# Substitutions in a nanobody against a DUF35 domain-containing protein

The target was a bacterial DUF35 domain-containing protein: MPRTVDDSLFTETPDGTALLGSRCDDCGAHTFPRQGGCPRCTGTAMADVALAREGTLWSFTVQGFRPKTPYRGPEEFAPYGVGYVELPGQLIVEARLTEHDPDRLEIGMPVRLEMIPFRVDEAGEPVLTFAFAPAGRS

The starting nanobody, numbered sequentially along its chain, was: EVQLVESGGGVVQPGGSLRLSCVASRIISNLLMMAWYRQTPGNQRDWLATIDLYGTTQYADSVKGRFTVSRDNAKNTVYLQMNSLRPEDTALYYCRDLRYDYWGQGTLVTVSS

All structures and binding outcomes described here were computed, not measured.

## Arg96→Lys

We began with Arg96→Lys in the binder's CDR3, and predicted affinity decreased sharply. The arginine had formed a salt bridge with the target's Glu125, whereas the mutant could not be placed reliably on the target. Lysine kept the positive charge, so arginine's reach or its broad guanidinium group probably mattered.

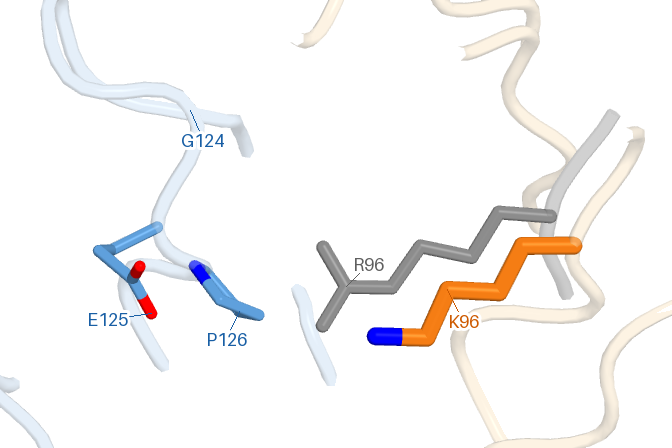
Arg96→Lys near target Gly124, Glu125 and Pro126, with the old side chain gray, the new one orange and target residues blue. Only one of the repeated predictions is pictured each time, with dashes for its possible hydrogen bonds; some don't hold up in repeat predictions, and the text doesn't count them.

## Leu98→Phe

With Leu98→Phe, also in CDR3, predicted binding was greatly reduced from that of the starting design. Leucine had rested against the target's Pro117, and with phenylalanine no dependable pose emerged. The larger, rigid ring may not have fitted there.

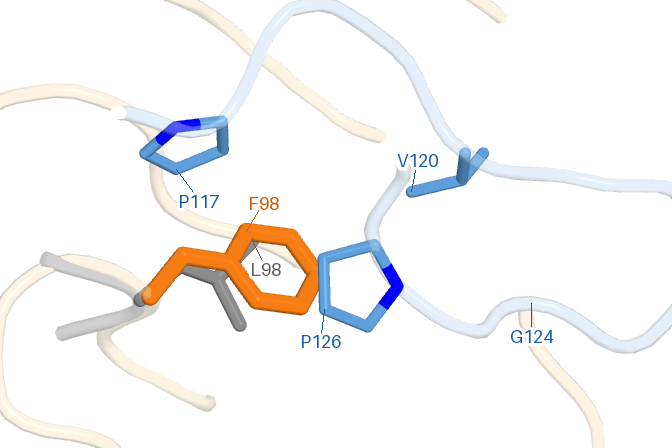
Leu98→Phe beside target Pro117, Val120 and Pro126.

## Tyr54→Leu

In CDR2, Tyr54→Leu gave lower predicted affinity. Tyrosine had packed against the target's Tyr80 and hydrogen-bonded to the backbone of its Gly81. Leucine preserved the packing but had no hydroxyl for that bond, a plausible cost in this pose.

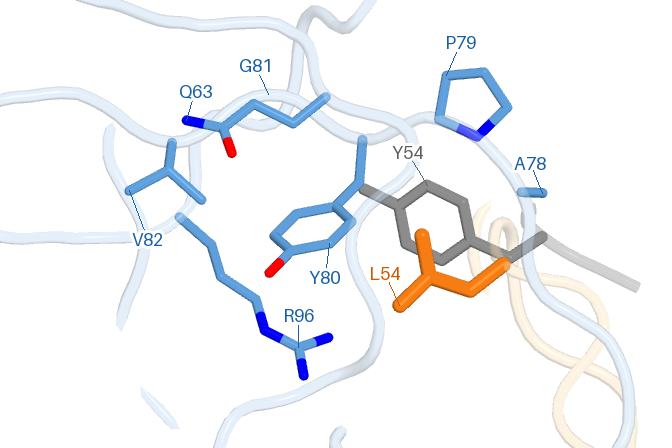
Tyr54→Leu with target Tyr80, Gly81 and Arg96.

## Leu31→Tyr

The CDR1 mutant Leu31→Tyr was expected to be a much weaker binder. It had no convincing bound arrangement, although the leucine had made no lasting contact with the target. The contacts left this unexplained; perhaps leucine supported the shape of the loop.

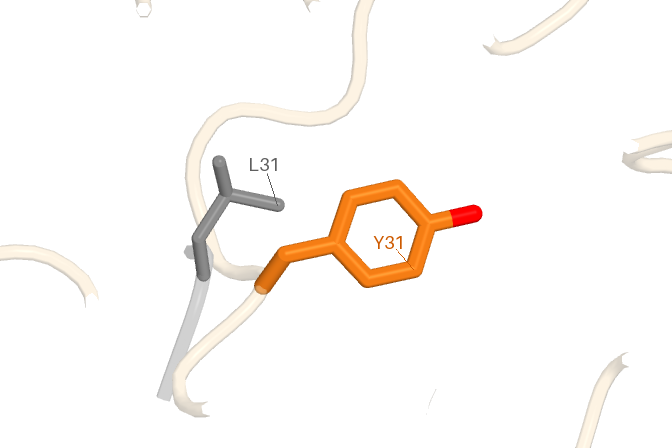
Leu31→Tyr, with no target residue near enough to be drawn.

## Leu98→Ala

Predicted affinity was far lower with Leu98→Ala in CDR3. Alanine removed most of the side chain that had met the target's Pro117, and the pose became uncertain. Since both a larger and a smaller residue had fared badly, this position seemed to need leucine's size and shape. The starting sequence remained the working design.

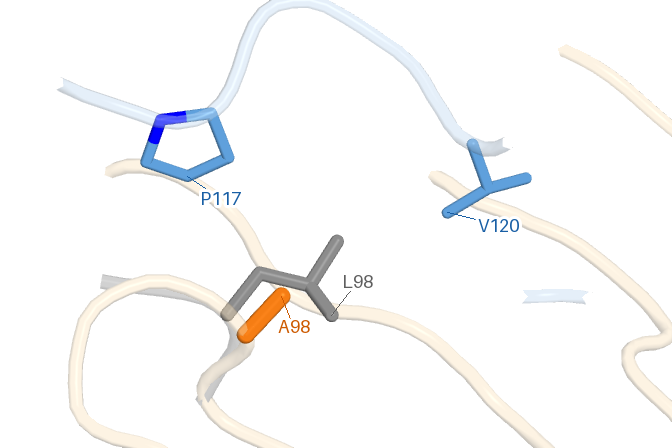
Leu98→Ala laid onto the earlier design's pose, near target Pro117 and Val120.

## Met33→Val

Met33→Val in CDR1 reduced predicted binding. Methionine had lain along the target's strand at Pro117, Phe118 and Arg119, and the shorter valine no longer reached Arg119. The binder also lost Tyr37's packing against target Gly124 and Arg96's salt bridge to target Glu125. A long, flexible side chain may therefore have helped seat this whole face.

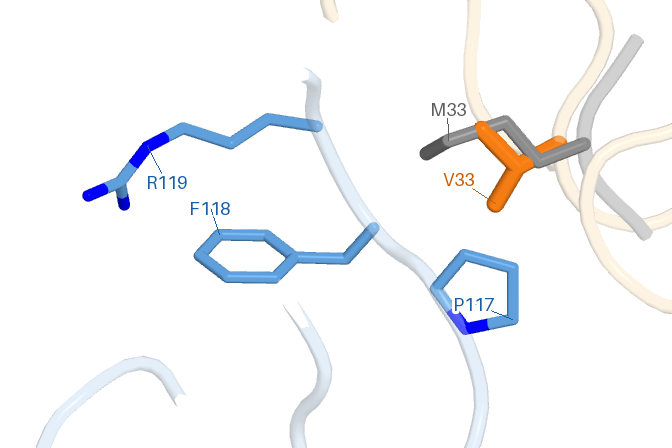
Met33→Val against target Pro117, Phe118 and Arg119.

## Ser29→Arg/Tyr100→His

Ser29→Arg/Tyr100→His changed CDR1 and CDR3 together, and predicted affinity increased. Serine had only grazed the target's Arg104. Arginine packed against it, despite their like charges, and formed a salt bridge with the target's Glu99. Binder position 100 had no stable contact before or after.

The salt bridge was an attractive explanation, but the pose also shifted, and neither substitution was tested alone. Both were carried forward in the working design.

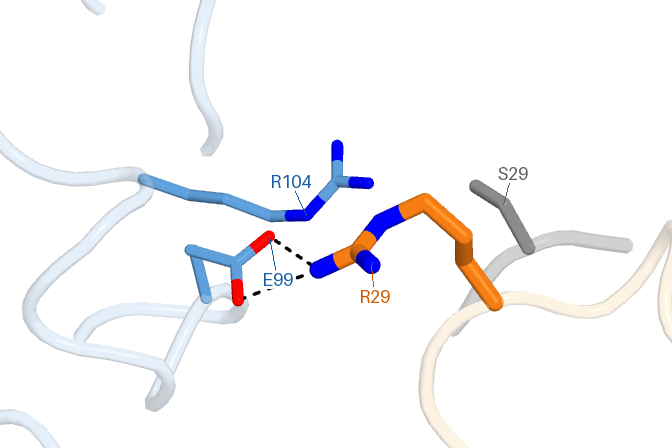
Ser29→Arg beside target Glu99 and Arg104.

## Arg99→Asn

Against this new working design, Arg99→Asn in CDR3 was far inferior by the score. Arginine had packed against the target's Thr98 and paired with its Glu114, while the short, neutral asparagine met only Pro117. Elsewhere, binder Tyr54 gained packing with target Arg96, and binder Arg29 lost its packing with target Arg104. The missing salt bridge was likely the main cost.

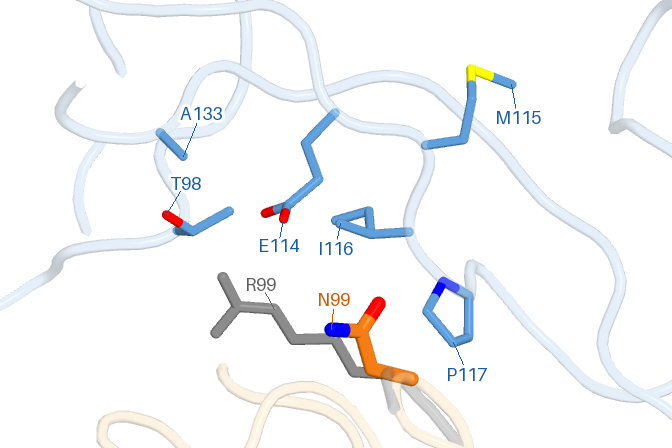
Arg99→Asn among target Thr98, Glu114 and Pro117.

## Leu53→Phe

Predicted binding was essentially unchanged by Leu53→Phe in CDR2. Both side chains leaned on the target's His100, suggesting that there was room for a ring but little to gain from one. The working design kept leucine.

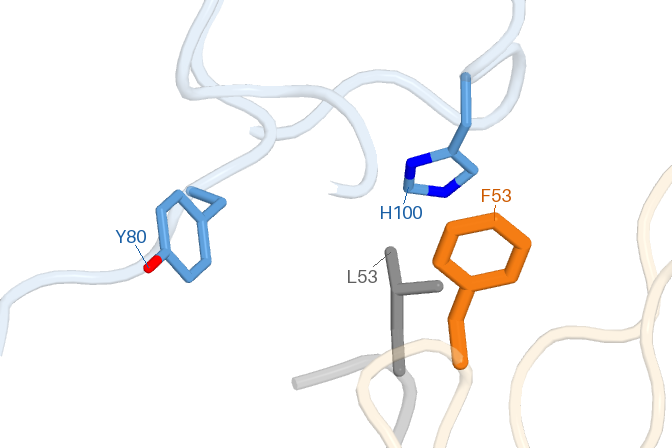
Leu53→Phe near target Tyr80 and His100.

## Arg29→Trp/Tyr54→Val

The mutant Arg29→Trp/Tyr54→Val, spanning CDR1 and CDR2, left predicted affinity about the same. Tryptophan gave up the salt bridge to target Glu99 and only brushed Arg104, but it also removed the close approach of like charges. Valine packed against target Tyr80, as did the tyrosine, which by now lacked its bond to Gly81. Binder Arg99 gained a hydrogen bond to target Thr98. Gains and losses may have cancelled, and neither substitution was kept.

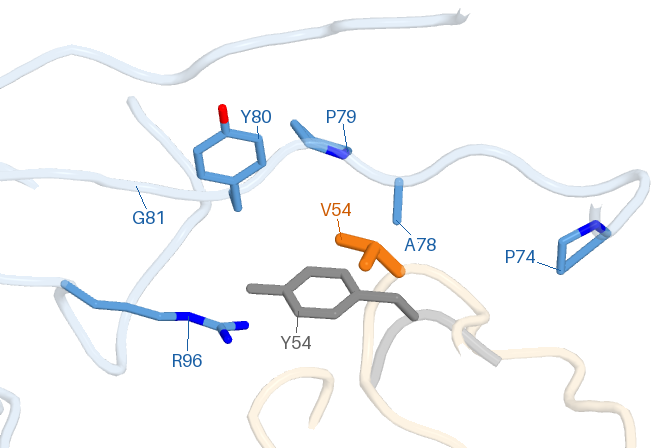
Tyr54→Val with target Pro79, Tyr80 and Gly81.

## Thr50→Ser

Thr50→Ser in CDR2 improved predicted binding. Threonine had packed against the target's Val120, which serine, a methyl group smaller, scarcely reached. Meanwhile, binder Asn30 gained a hydrogen bond to the backbone of target Thr98 and packed against Thr98 and Glu99. Trimming one side chain may have let another loop settle closer. Ser50 joined the working design.

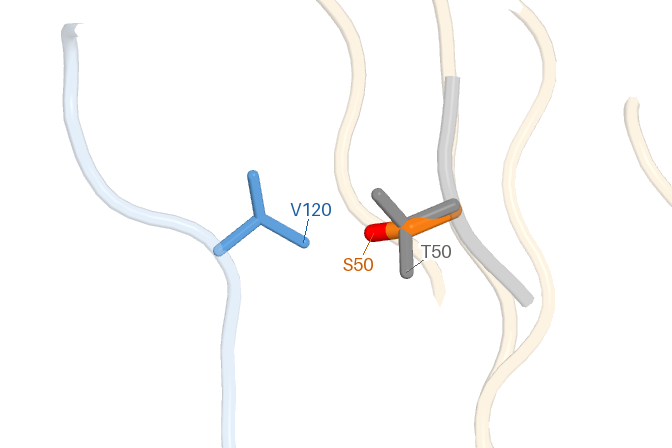
Thr50→Ser next to target Val120.

## Leu53→Ile

Predicted affinity was higher with Leu53→Ile in CDR2. Isoleucine met the target's His100 just as leucine had, so the differences lay around it. Binder Asn30 gained a hydrogen bond to that histidine's backbone, binder Tyr54 packed against the same residue, and binder Gln58 reached target Arg119. In exchange, Asn30 stopped packing against target Thr98, and Tyr54 left target Pro79.

Isoleucine branches nearer the backbone than leucine or phenylalanine, which may have repositioned its neighbours. This mutant became the working design.

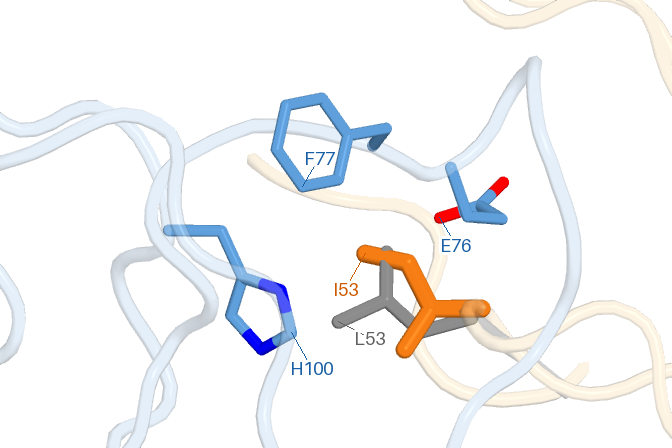
Leu53→Ile near target Glu76, Phe77 and His100.

## Ile53→Arg/Arg96→His

A large decrease in predicted affinity followed Ile53→Arg/Arg96→His, in CDR2 and CDR3. Isoleucine had packed against target His100 and arginine had paired with target Glu125, but the mutant had no trustworthy pose. Histidine is shorter than arginine and mostly neutral, so the earlier lysine result made binder position 96 a suspect. The new charge at position 53 could also have contributed.

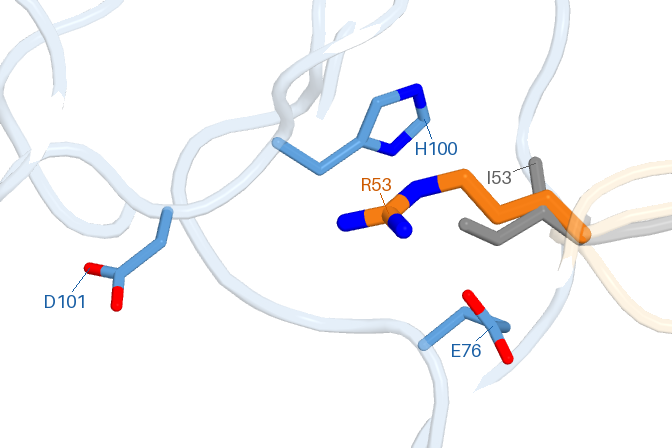
Ile53→Arg laid onto the earlier design's pose, with target Glu76, His100 and Asp101.

## Asn30→Lys

With Asn30→Lys in CDR1, the nanobody was expected to be a weaker binder. Asparagine had hydrogen-bonded to the target's Glu99 and to the backbone of its Thr98 and His100, while packing against Glu99 and His100. Lysine held no persistent contact, even with acidic residues nearby. Packing was also lost between binder Leu32, Tyr54 and Gln58 and target Ile116, His100 and Arg119, respectively. A compact amide, able to both donate and accept hydrogen bonds, apparently suited this loop better.

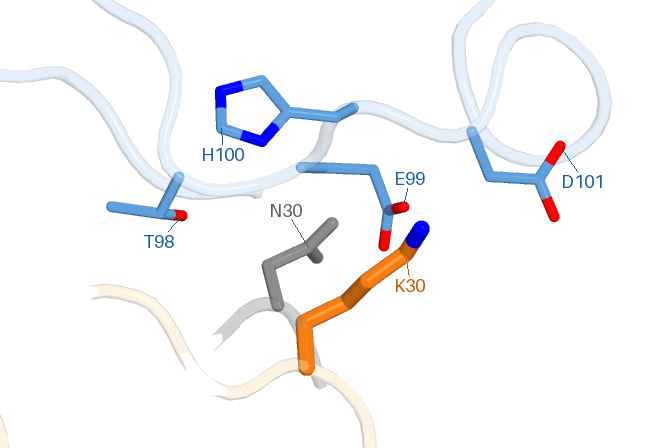
Asn30→Lys beside target Thr98, Glu99, His100 and Asp101.

## Tyr54→Phe

Tyr54→Phe in CDR2 greatly reduced predicted binding. In the working design, tyrosine packed against the target's Arg96 and His100. Phenylalanine only skimmed the target's Tyr80 and Arg96, and binder Tyr37 lost its packing against target Gly124.

The hydroxyl may have helped position the ring in this pose, although it had no steady hydrogen bond here. Valine had been tolerated alongside Trp29 in an earlier design, so the need for tyrosine probably depended on its surroundings.

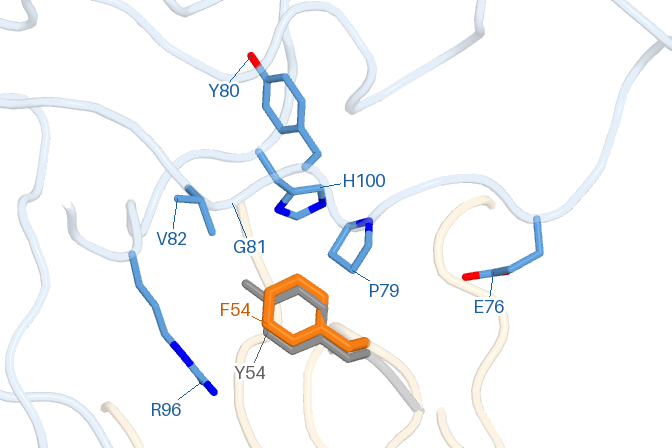
Tyr54→Phe among target Tyr80, Arg96 and His100.

## Asp52→Tyr

The CDR2 mutant Asp52→Tyr had much lower predicted affinity. Aspartate had paired with the target's Arg96 in the starting design but by now had no regular partner. Tyrosine packed along target Pro117, Phe118 and Arg119 and hydrogen-bonded to the backbone of Val120.

However, binder Asn30 lost its bond to the backbone of target His100, and binder Leu32 and Gln58 lost their packing with target Thr98 and Arg119, respectively. The bulky ring seemed to have gained its contacts by displacing more useful ones.

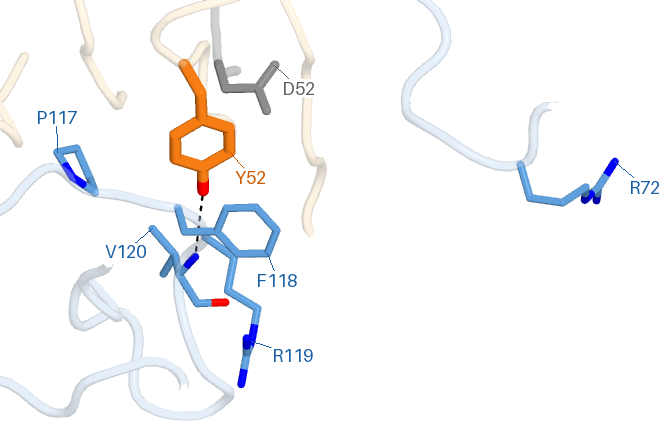
Asp52→Tyr against target Pro117, Phe118, Arg119 and Val120.

## Gly55→Val

Gly55→Val in CDR2 was inferior to the working design by the score. Neither residue engaged the target consistently, so the contacts offered no explanation. Glycine can adopt backbone angles that valine disfavors, and the loop may have relied on that freedom.

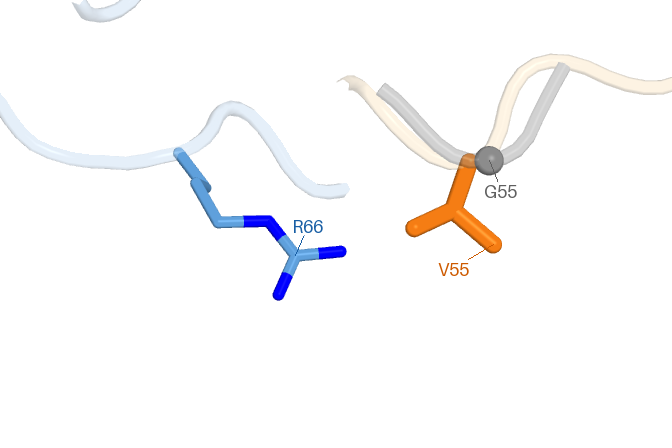
Gly55→Val near target Arg66.

## The resulting design

The best design overall carried Ser29→Arg/Thr50→Ser/Leu53→Ile/Tyr100→His. Its predicted affinity was far higher than that of the starting nanobody, and its interface was modelled with confidence.

Its sequence was: EVQLVESGGGVVQPGGSLRLSCVASRIIRNLLMMAWYRQTPGNQRDWLASIDIYGTTQYADSVKGRFTVSRDNAKNTVYLQMNSLRPEDTALYYCRDLRHDYWGQGTLVTVSS

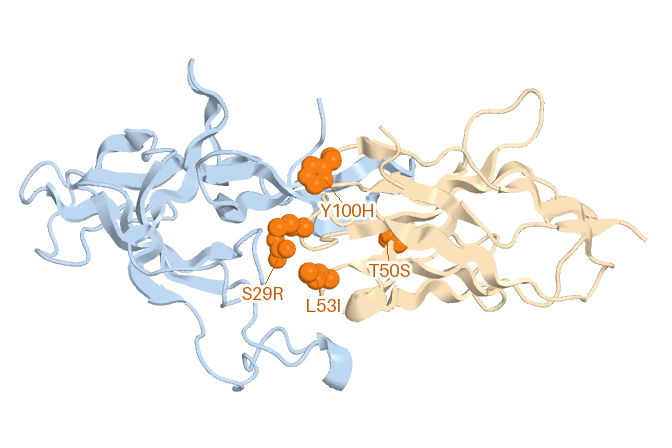
The whole final complex, with the target pale blue, the binder pale orange and the side chains that differ from the start as orange spheres.

## What the predictions favored

Along the target's stretch from Glu114 to Glu125, the predictions favored arginines at binder positions 96 and 99, paired with Glu125 and Glu114, respectively. They also favored binder Leu98 against target Pro117, and the long Met33 across Pro117 to Arg119. Binder Leu32, Tyr37, Trp47 and Gln58 completed this surface, though none was varied.

At the target's loop from Thr98 to Arg104, the preference was for a small hydrogen-bonding amide at binder position 30, isoleucine at 53 and, in the final pose, tyrosine at 54. Binder Arg29 formed salt bridges with target Glu99 and Asp101, but its own contribution was never isolated. Small residues at binder positions 50, 52 and 55 were favored despite making little direct contact.

The predictions argued against shortening the CDR3 arginines or Met33, resizing Leu98, putting lysine at position 30 or phenylalanine at 54, and adding bulk at 31, 52 or 55. On the whole, they favored modest changes that let the binder engage the target's loop while preserving its contacts with the strands.